# Antibody Fv substitutions against a bacterial DUF1559 domain-containing protein

Target, a bacterial DUF1559 domain-containing protein: MGSFSDYAENKILDHLFGKGNYTPPTIYVGLSTTDPGDSGAGLSEPSGNGYARVVTTPADWNAAAGGLLDNAHAITLGPATGDWGTLTHFALFDAAGGGHLLLHGALVHPKTIESGDSARFAGGELTVTLD

Starting Fv, with VH and VL each numbered sequentially: VH: QVQLVQSGAEVKKPGSSVKVSCKASGYTFNKYSIEWVRQAPGQGLEWMGIIYPSSGNTDYNQRFKGRVTITADESTSTAYMELSSLRSEDTAVYYCARAGYLSGTYLELWGQGTLVTVSS VL: DIVMTQTPLSLSVTPGQPASISCRSSQSLVVPDGFTDLHWYLQKPGQSPQLLIYEVSNRASGVPDRFSGSGSGTDFTLKISRVEAEDVGVYYCMQRPKKEITFGQGTKLEIK

Backbone model:
């Protein structure tokens, strides 16, 4: 289950109340070895070793229903060229590097990624909620 | 040993329900999805649905929507599949299965199967 | 709905001879991440299915190298270079380009 970041929540509220428009960003999928938290202060992405965030398009995501949205089909990060560590969370961003944390969620199971491994998430595995 | 062990064969009457269990051992249960596949006598394999035990999230094959319920009990490392409003066409072997470690797109570990016979 | 069609539905092979099983999808199985979710399973008599090949061409652990998979787009093939008695059973292709799994109808392999 995913959670919206403080940044995304504020952007959504400002948009709805006319305090600033928020254009839908391009969504990038990343991984963290720790819980990012809503502020993103806990974010710990792998550095180097072939790690990169993966760009998505709207077709990669199902339409929301009941305040829930998930990936429509598989999303793969990798292959790694060295150890990434044990990934415990996914995170969604508005940029390939840097940018803002938009959402985060615990992985169905932690994955230890070593050189040559890829992490591949079937449709439905990356789920976000707004309640 | 890493394994999925299912409950024993059942004989049911039309209109009733059946609940098949799938007990996991040898791995961390709530860290993997559990999926259900059935096979009618002399027929092929038919996917029924999936549960992610850690969240309780489920997805179902549309053919079974409204009749199948998949649940999990983390404390006993056991998944369940309940099929209601049984018909003779539901006579089949029901398998539970677990996805692969690095990829959730294929099934890697299978239970032994549970024969459910629906007859009057 | 994506339909998976296997050919042939039944195959009788002399031991030591090659075998080839075709699986055709009604739509392309390439996922935007560049992978193709086409997998092969063998169900030996009286047993549960077992994974043979994942993602078109990768052999699962313990699967002999006489098994190979190939294909792209909509057309996929499982080949056995030299059939052995232990290869008897029903072979299924399987796909999961989205959330749902669809199996082919199966190909029964027998020894002549």
């Amino acid at each position: 289950m995913g959670s919206f970041s403080d940044y995304a929540e504020n952007k959504i509220l400002d948009h709805l109340f006319g305090k600033g428009n928020y254009t839908p960003p391009t969504i990038y999928v990343g991984l963290s070895t720790t819980d990012p938290g809503d502020s993103g202060a806990g974010l710990s992405e792998p550095s180097g070793n072939g790690y990169a965030r993966v760009v998505t398009t709207p077709a990669d995501w199902n339409a929301a229903a009941g305040g829930l949205l998930d990936n429509a089909h598989a999303i793969t990060l990798g292959p790694a060229t060295g150890d990434w560590g044990t990934l415990t969370h996914f995170a969604l961003f508005d940029a390939a590097g840097g940018g803002h944390l938009l959402l985060h969620g615990a992985l169905v199971h932690p994955k230890t990624i070593e050189s040559g491994d890829s992490a591949r998430f079937a449709g439905g595995e990356l789920t976000v909620t707004l309640d | 040993q890493v394994q999925l062990v299912q409950s024993g064969a059942e004989v049911k009457k039309p209109g009733s329900s059946v609940k098949v269990s799938c007990k996991a051992s040898g791995y961390t249960f709530n860290k993997y999805s559990i999926e259900w596949v059935r096979q009618a006598p002399g027929q092929g394999l038919e996917w029924m649905g999936i549960i992610y035990p850690s969240s309780g999230n489920t997805d179902y094959n549309q053919r079974f929507k409204g009749r199948v319920t998949i649940t999990a009990d983390e404390s006993t490392s056991t998944a369940y599949m309940e099929l209601s409003s049984l018909r003779s066409e539901d006579t089949a072997v029901y398998y539970c299965a677990r996805a692969g470690y690095l990829s959730g797109t294929y099934l890697e570990l299978w239970g032994q199967g549970t024969l459910v016979t629906v007859s009057s | 709905d994506i339909v998976m069609t296997q050919t042939p539905l039944s195959l009788s092979v002399t031991p030591g001879q090659p075998a080839s099983i075709s699986c055709r999808s009604s739509q392309s199985l390439v996922v935007p991440d560049g992978f193709t979710d086409l997998h092969w399973y063998l169900q030996k008599p009286g047993q549960s299915p077992q994974l043979l090949i994942y993602e078109v061409s990768n052999r699962a652990s313990g699967v002999p190298d006489r098994f190979s998979g190939s294909g792209s787009g909509t057309d996929f093939t499982l080949k056995i270079s030299r059939v052995e008695a232990e290869d008897v059973g029903v072979y299924y292709c399987m796909q999961r380009p989205k959330k749902e799994i669809t199996f082919g109808q199966g190909t029964k392999l027998e020894i002549k």

All structures and binding outcomes here are computational predictions, not measurements.

## VL R96W

The VL R96W variant is predicted to bind far less tightly than the starting design, which remains the incumbent. The CDR-L3 arginine only grazes target A122, and with tryptophan the complex cannot be modelled reliably. So slight a contact does not explain the loss, though the bulky ring may disturb nearby loops.

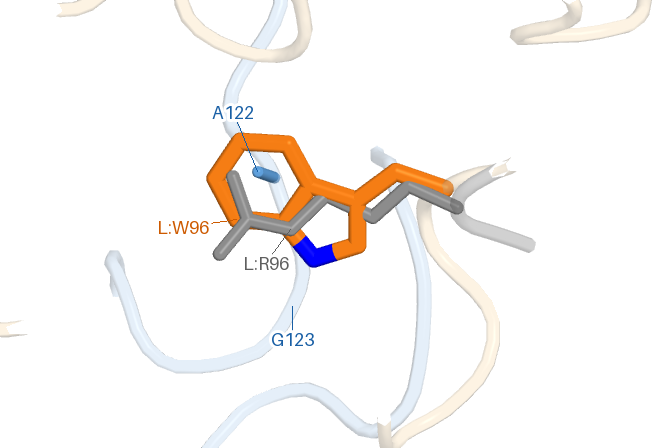
VL R96W laid onto the earlier pose near target A122 and G123, with the old side chain gray, the new one orange and target residues blue. Dashes in these pictures mark polar contacts in a single prediction; the text goes by what most predictions agree on, which may be fewer bonds.

## VL D33N

Swapped into the incumbent, VL D33N severely impairs predicted binding. The CDR-L1 aspartate forms a salt bridge with target R120, rests against target T76 and hydrogen-bonds to that threonine's side chain and backbone. The variant has no dependable pose. Asparagine is similar in size but neutral, which suggests that the charge matters.

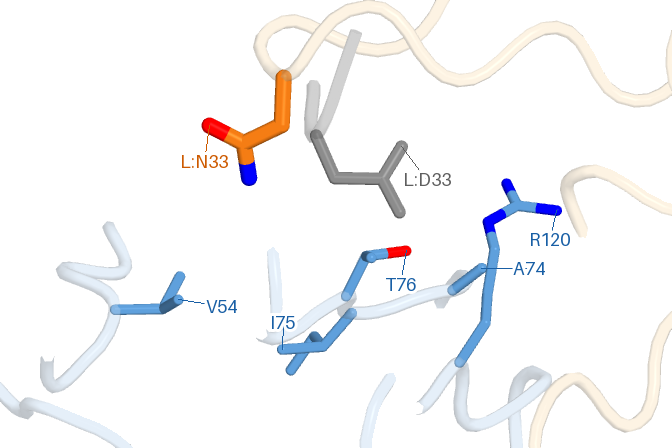
VL D33N laid onto the earlier pose, with target A74, I75, T76 and R120.

## VL D37I

With VL D37I, the Fv is expected to bind far worse. This CDR-L1 aspartate also pairs with target R120, and the isoleucine variant cannot be placed with confidence. A branched hydrocarbon probably suits these charged surroundings poorly.

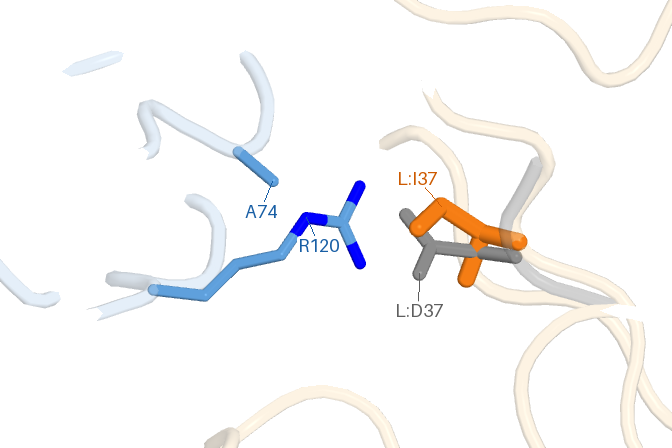
VL D37I laid onto the earlier pose, with target A74 and R120.

## VH Y101S

The modelled complex with VH Y101S is much weaker than the incumbent's. In CDR-H3, the tyrosine lies against target H109 and hydrogen-bonds to the backbone of target T112, while its own backbone bonds to target H109 and K111. Serine yields no reliable pose, plausibly because it has neither the ring's surface nor its reach.

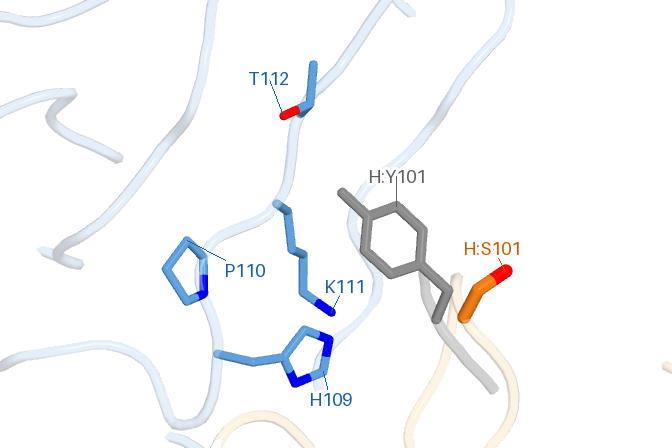
VH Y101S laid onto the earlier pose, with target H109, P110, K111 and T112.

## VH G100H

Introducing VH G100H sharply reduces predicted binding. The CDR-H3 glycine makes only marginal contact with target H109, and the histidine variant's placement is uncertain. The contacts offer little explanation, but the loop may need glycine's small size or backbone freedom.

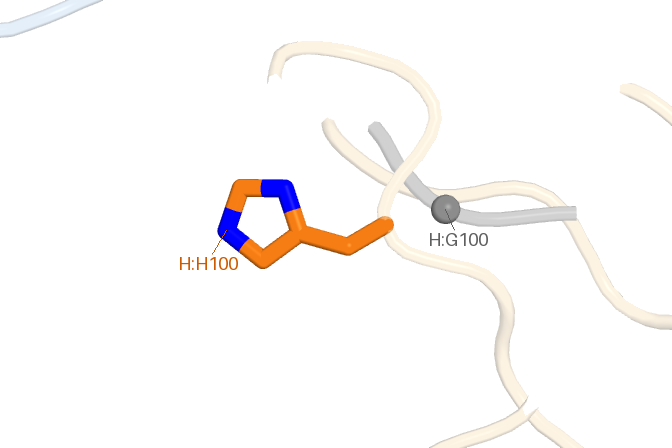
VH G100H, with no target residue close enough to be drawn.

## VH L102D

If VH L102D is made, computed binding is far worse. The CDR-H3 leucine packs against target D117 and shares a backbone hydrogen bond with target R120. No trustworthy pose emerges for aspartate, whose charge is likely repelled by target D117. The starting design is still the incumbent.

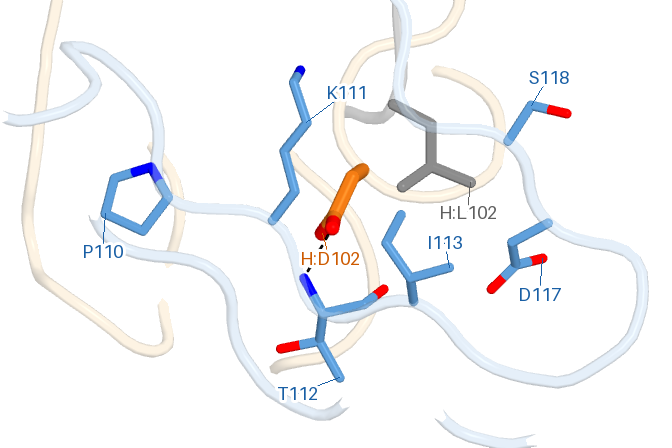
VH L102D among target K111, I113, D117 and S118.

## VL K98Y

The VL K98Y variant is predicted to bind far more tightly and becomes the incumbent. The CDR-L3 lysine merely skims target A72, H73 and G123. Tyrosine packs against target D70, A72 and G123 and hydrogen-bonds to target N62 and D70. Its ring appears to cover a patch of small residues while its hydroxyl reaches polar partners.

Elsewhere, VH Y52 and S54 settle against target H109, and VH Y52 gains a hydrogen bond to target E125. An unfavorable approach of VH D59 to target D70 disappears. Packing of VH K31 on target P110 is lost, as is the backbone bond between VH G104 and target R120.

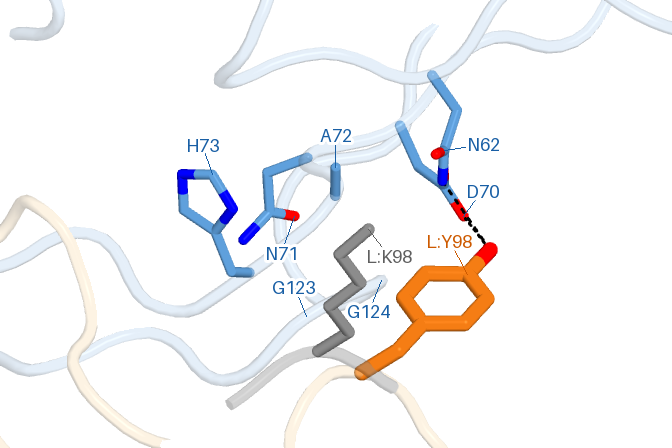
VL K98Y with target N62, D70, A72, H73 and G123.

## VH N57R

Added to the incumbent, VH N57R boosts predicted binding and is carried forward with VL K98Y. The CDR-H2 asparagine hardly reaches target V108, whereas arginine hydrogen-bonds to target T127 and the backbone of target G124. The longer side chain seems to bring donors within range of these groups, outweighing lost packing between VH S55 and target V108.

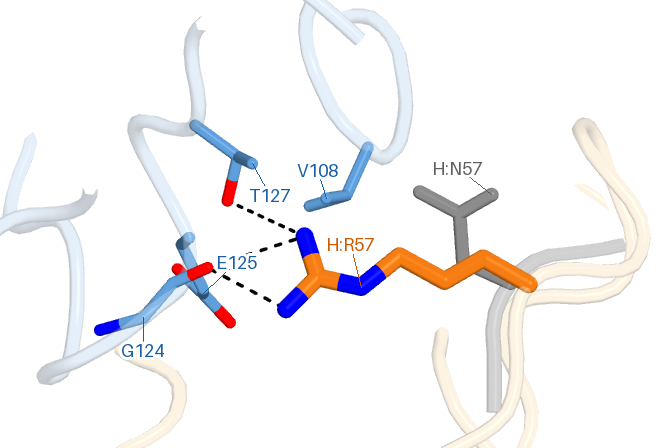
VH N57R with target V108, G124, E125 and T127.

## VH Y32F

With VH Y32F, the Fv is expected to bind worse, so tyrosine stays. In CDR-H1, phenylalanine turns a glancing contact with target H109 into real packing. VH S33 also gains hydrogen bonds to that histidine, and VH K31 meets target P110 again.

However, VH Y52 loses its packing and hydrogen bond with target E125, and VH T105 loses its hydrogen bond to target R120. Removing the hydroxyl may shift the pose at a cost greater than the local gain.

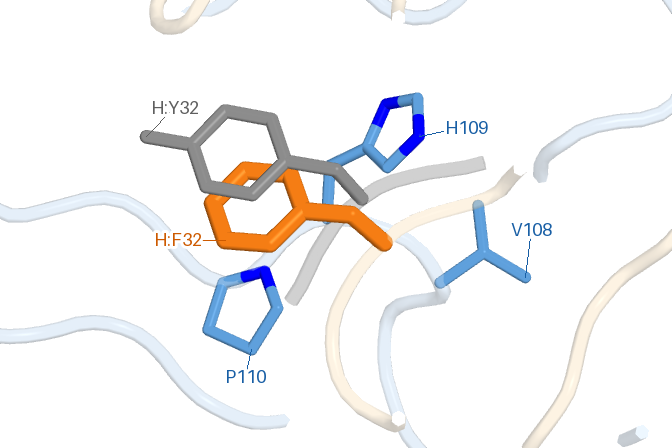
VH Y32F, with the old binder laid onto the new pose near target V108, H109 and P110.

## VH L102V

The modelled complex with VH L102V is weaker than the incumbent's, and leucine is retained. Valine keeps the packing on target D117 and the backbone bond with target R120, but loses leucine's backbone hydrogen bond to target K111. It adds contact with target S118, while VH S55 gains a bond to the backbone of target V108. Since aspartate also fares poorly, leucine's shape probably matters along with its nonpolar character.

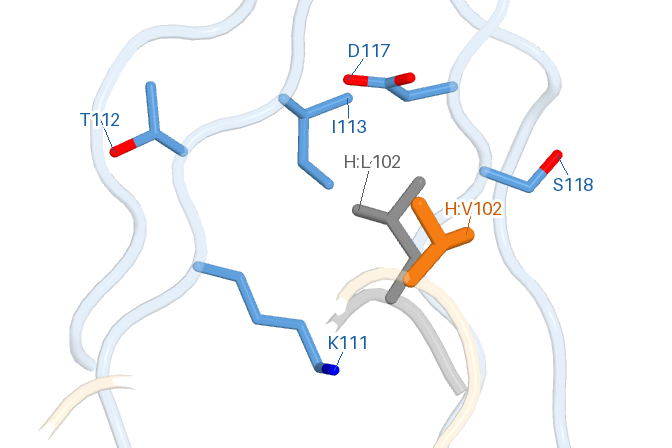
VH L102V with target K111, I113, D117 and S118.

## VL P32A

Placed in the incumbent, VL P32A impairs predicted binding and is dropped. The CDR-L1 proline sits against target H73, while alanine only brushes target D60. VL V31 loses its packing on target A74, and hydrogen bonds from the VH L102 backbone to target K111 and from VH T105 to target R120 disappear. Proline may both supply contact surface and hold the loop in shape.

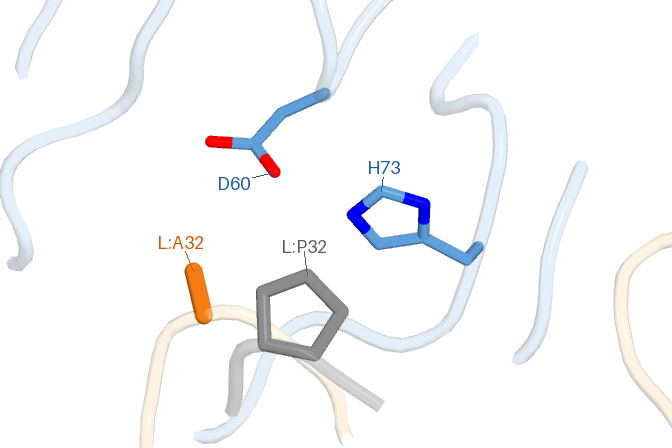
VL P32A with target D60 and H73.

## VH S55T

If VH S55T is made, the Fv is expected to bind about equally well, and the incumbent stands. The CDR-H2 serine scarcely contacts target V108, whereas threonine, with its extra methyl group, packs against it. That added contact apparently counts for little.

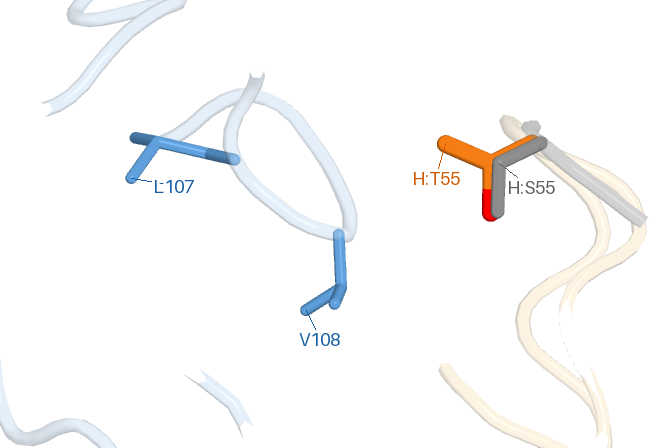
VH S55T beside target L107 and V108.

## VL P32S

The VL P32S variant is predicted to bind far less tightly than the incumbent and is not kept. Serine exchanges proline's packing on target H73 for a hydrogen bond to target D60. Packing of VL V31 on target A74 and of VL K99 on target G124 is also lost. As with alanine, the missing ring is the likely cause, and the new polar contact does not compensate.

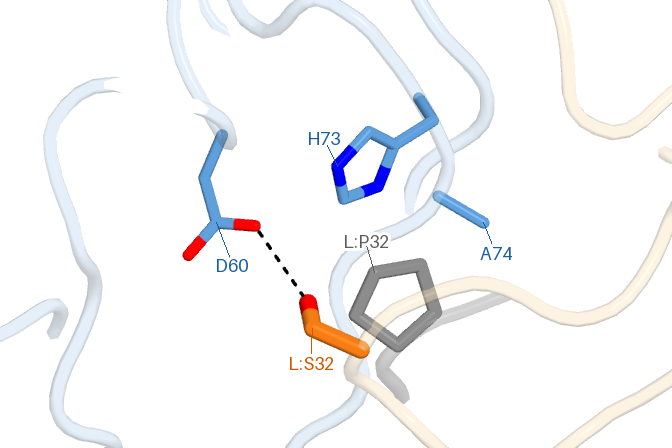
VL P32S with target D60, H73 and A74.

## VH S54L

Swapped into the incumbent, VH S54L improves computed binding and joins VL K98Y and VH N57R. The CDR-H2 serine lies at the fringe of target V108, H109 and P110, while leucine packs against that proline. This nonpolar pairing plausibly accounts for the gain, which comes even though VH R57 loses its hydrogen bond to target T127 and VL D37 its salt bridge to target R120.

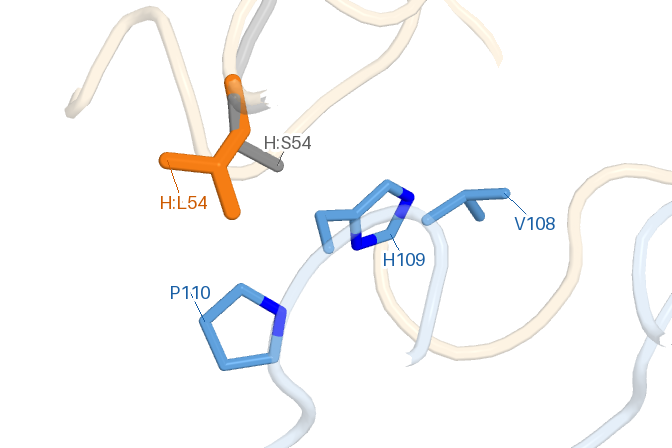
VH S54L with target V108, H109 and P110.

## VL Y98M

With VL Y98M, predicted binding is far worse, so tyrosine remains. Methionine only grazes target N62, A72 and G123, giving up the ring's packing and the hydrogen bonds to target N62 and D70. The salt bridge from VL D37 to target R120 returns but does not rescue the design. Like lysine, methionine is flexible and seems unable to replace a flat ring with a polar tip.

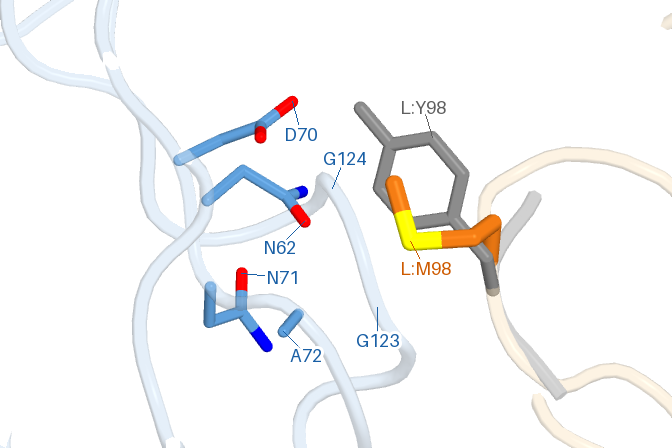
VL Y98M with target N62, D70, A72 and G123.

## VL E55D

The modelled complex with VL E55D is about as tight as the incumbent's, and glutamate is kept. Either acid at this CDR-L2 position forms a salt bridge with target R120, suggesting that the pairing tolerates a shorter side chain.

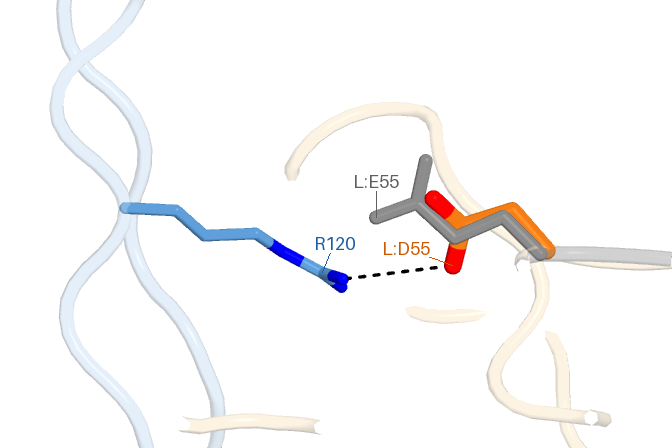
VL E55D beside target R120.

## VH S54L/N57R with VL K98Y

The best design of the series combines VH S54L/N57R with VL K98Y. It has a confidently modelled interface and is predicted to bind far better than the start.

Final Fv: VH: QVQLVQSGAEVKKPGSSVKVSCKASGYTFNKYSIEWVRQAPGQGLEWMGIIYPLSGRTDYNQRFKGRVTITADESTSTAYMELSSLRSEDTAVYYCARAGYLSGTYLELWGQGTLVTVSS VL: DIVMTQTPLSLSVTPGQPASISCRSSQSLVVPDGFTDLHWYLQKPGQSPQLLIYEVSNRASGVPDRFSGSGSGTDFTLKISRVEAEDVGVYYCMQRPYKEITFGQGTKLEIK

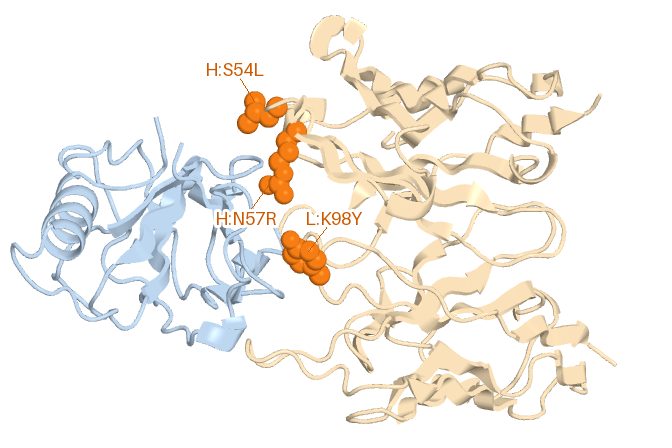
The whole final complex, with the target pale blue, the binder pale orange and the side chains of VH S54L/N57R and VL K98Y as orange spheres.

## What the predictions favor

The largest predicted gain comes from tyrosine at VL 98, which covers target A72 and G123 and hydrogen-bonds to target N62 and D70. In CDR-H2, the predictions favor a nonpolar leucine at VH 54 against target P110 and a long donor, arginine, at VH 57 reaching the backbone of target G124.

They also favor keeping glycine, tyrosine and leucine at VH 100 to 102, proline at VL 32 against target H73, and acidic side chains around target R120. Among those acids, VL 33 appears to need its charge, while VL 55 accepts either length. VL 37 prefers aspartate to isoleucine, although its salt bridge is absent from the best design.

The substitutions to avoid are those that remove the rings at VL 32, VL 98 or VH 101, add bulk at VH 100, shorten VH 102 or put an acid beside target D117. VL R96 and VH Y32 are best retained despite their slight direct contacts. An added contact alone does not ensure better predicted binding, so each substitution needs judging across the whole interface.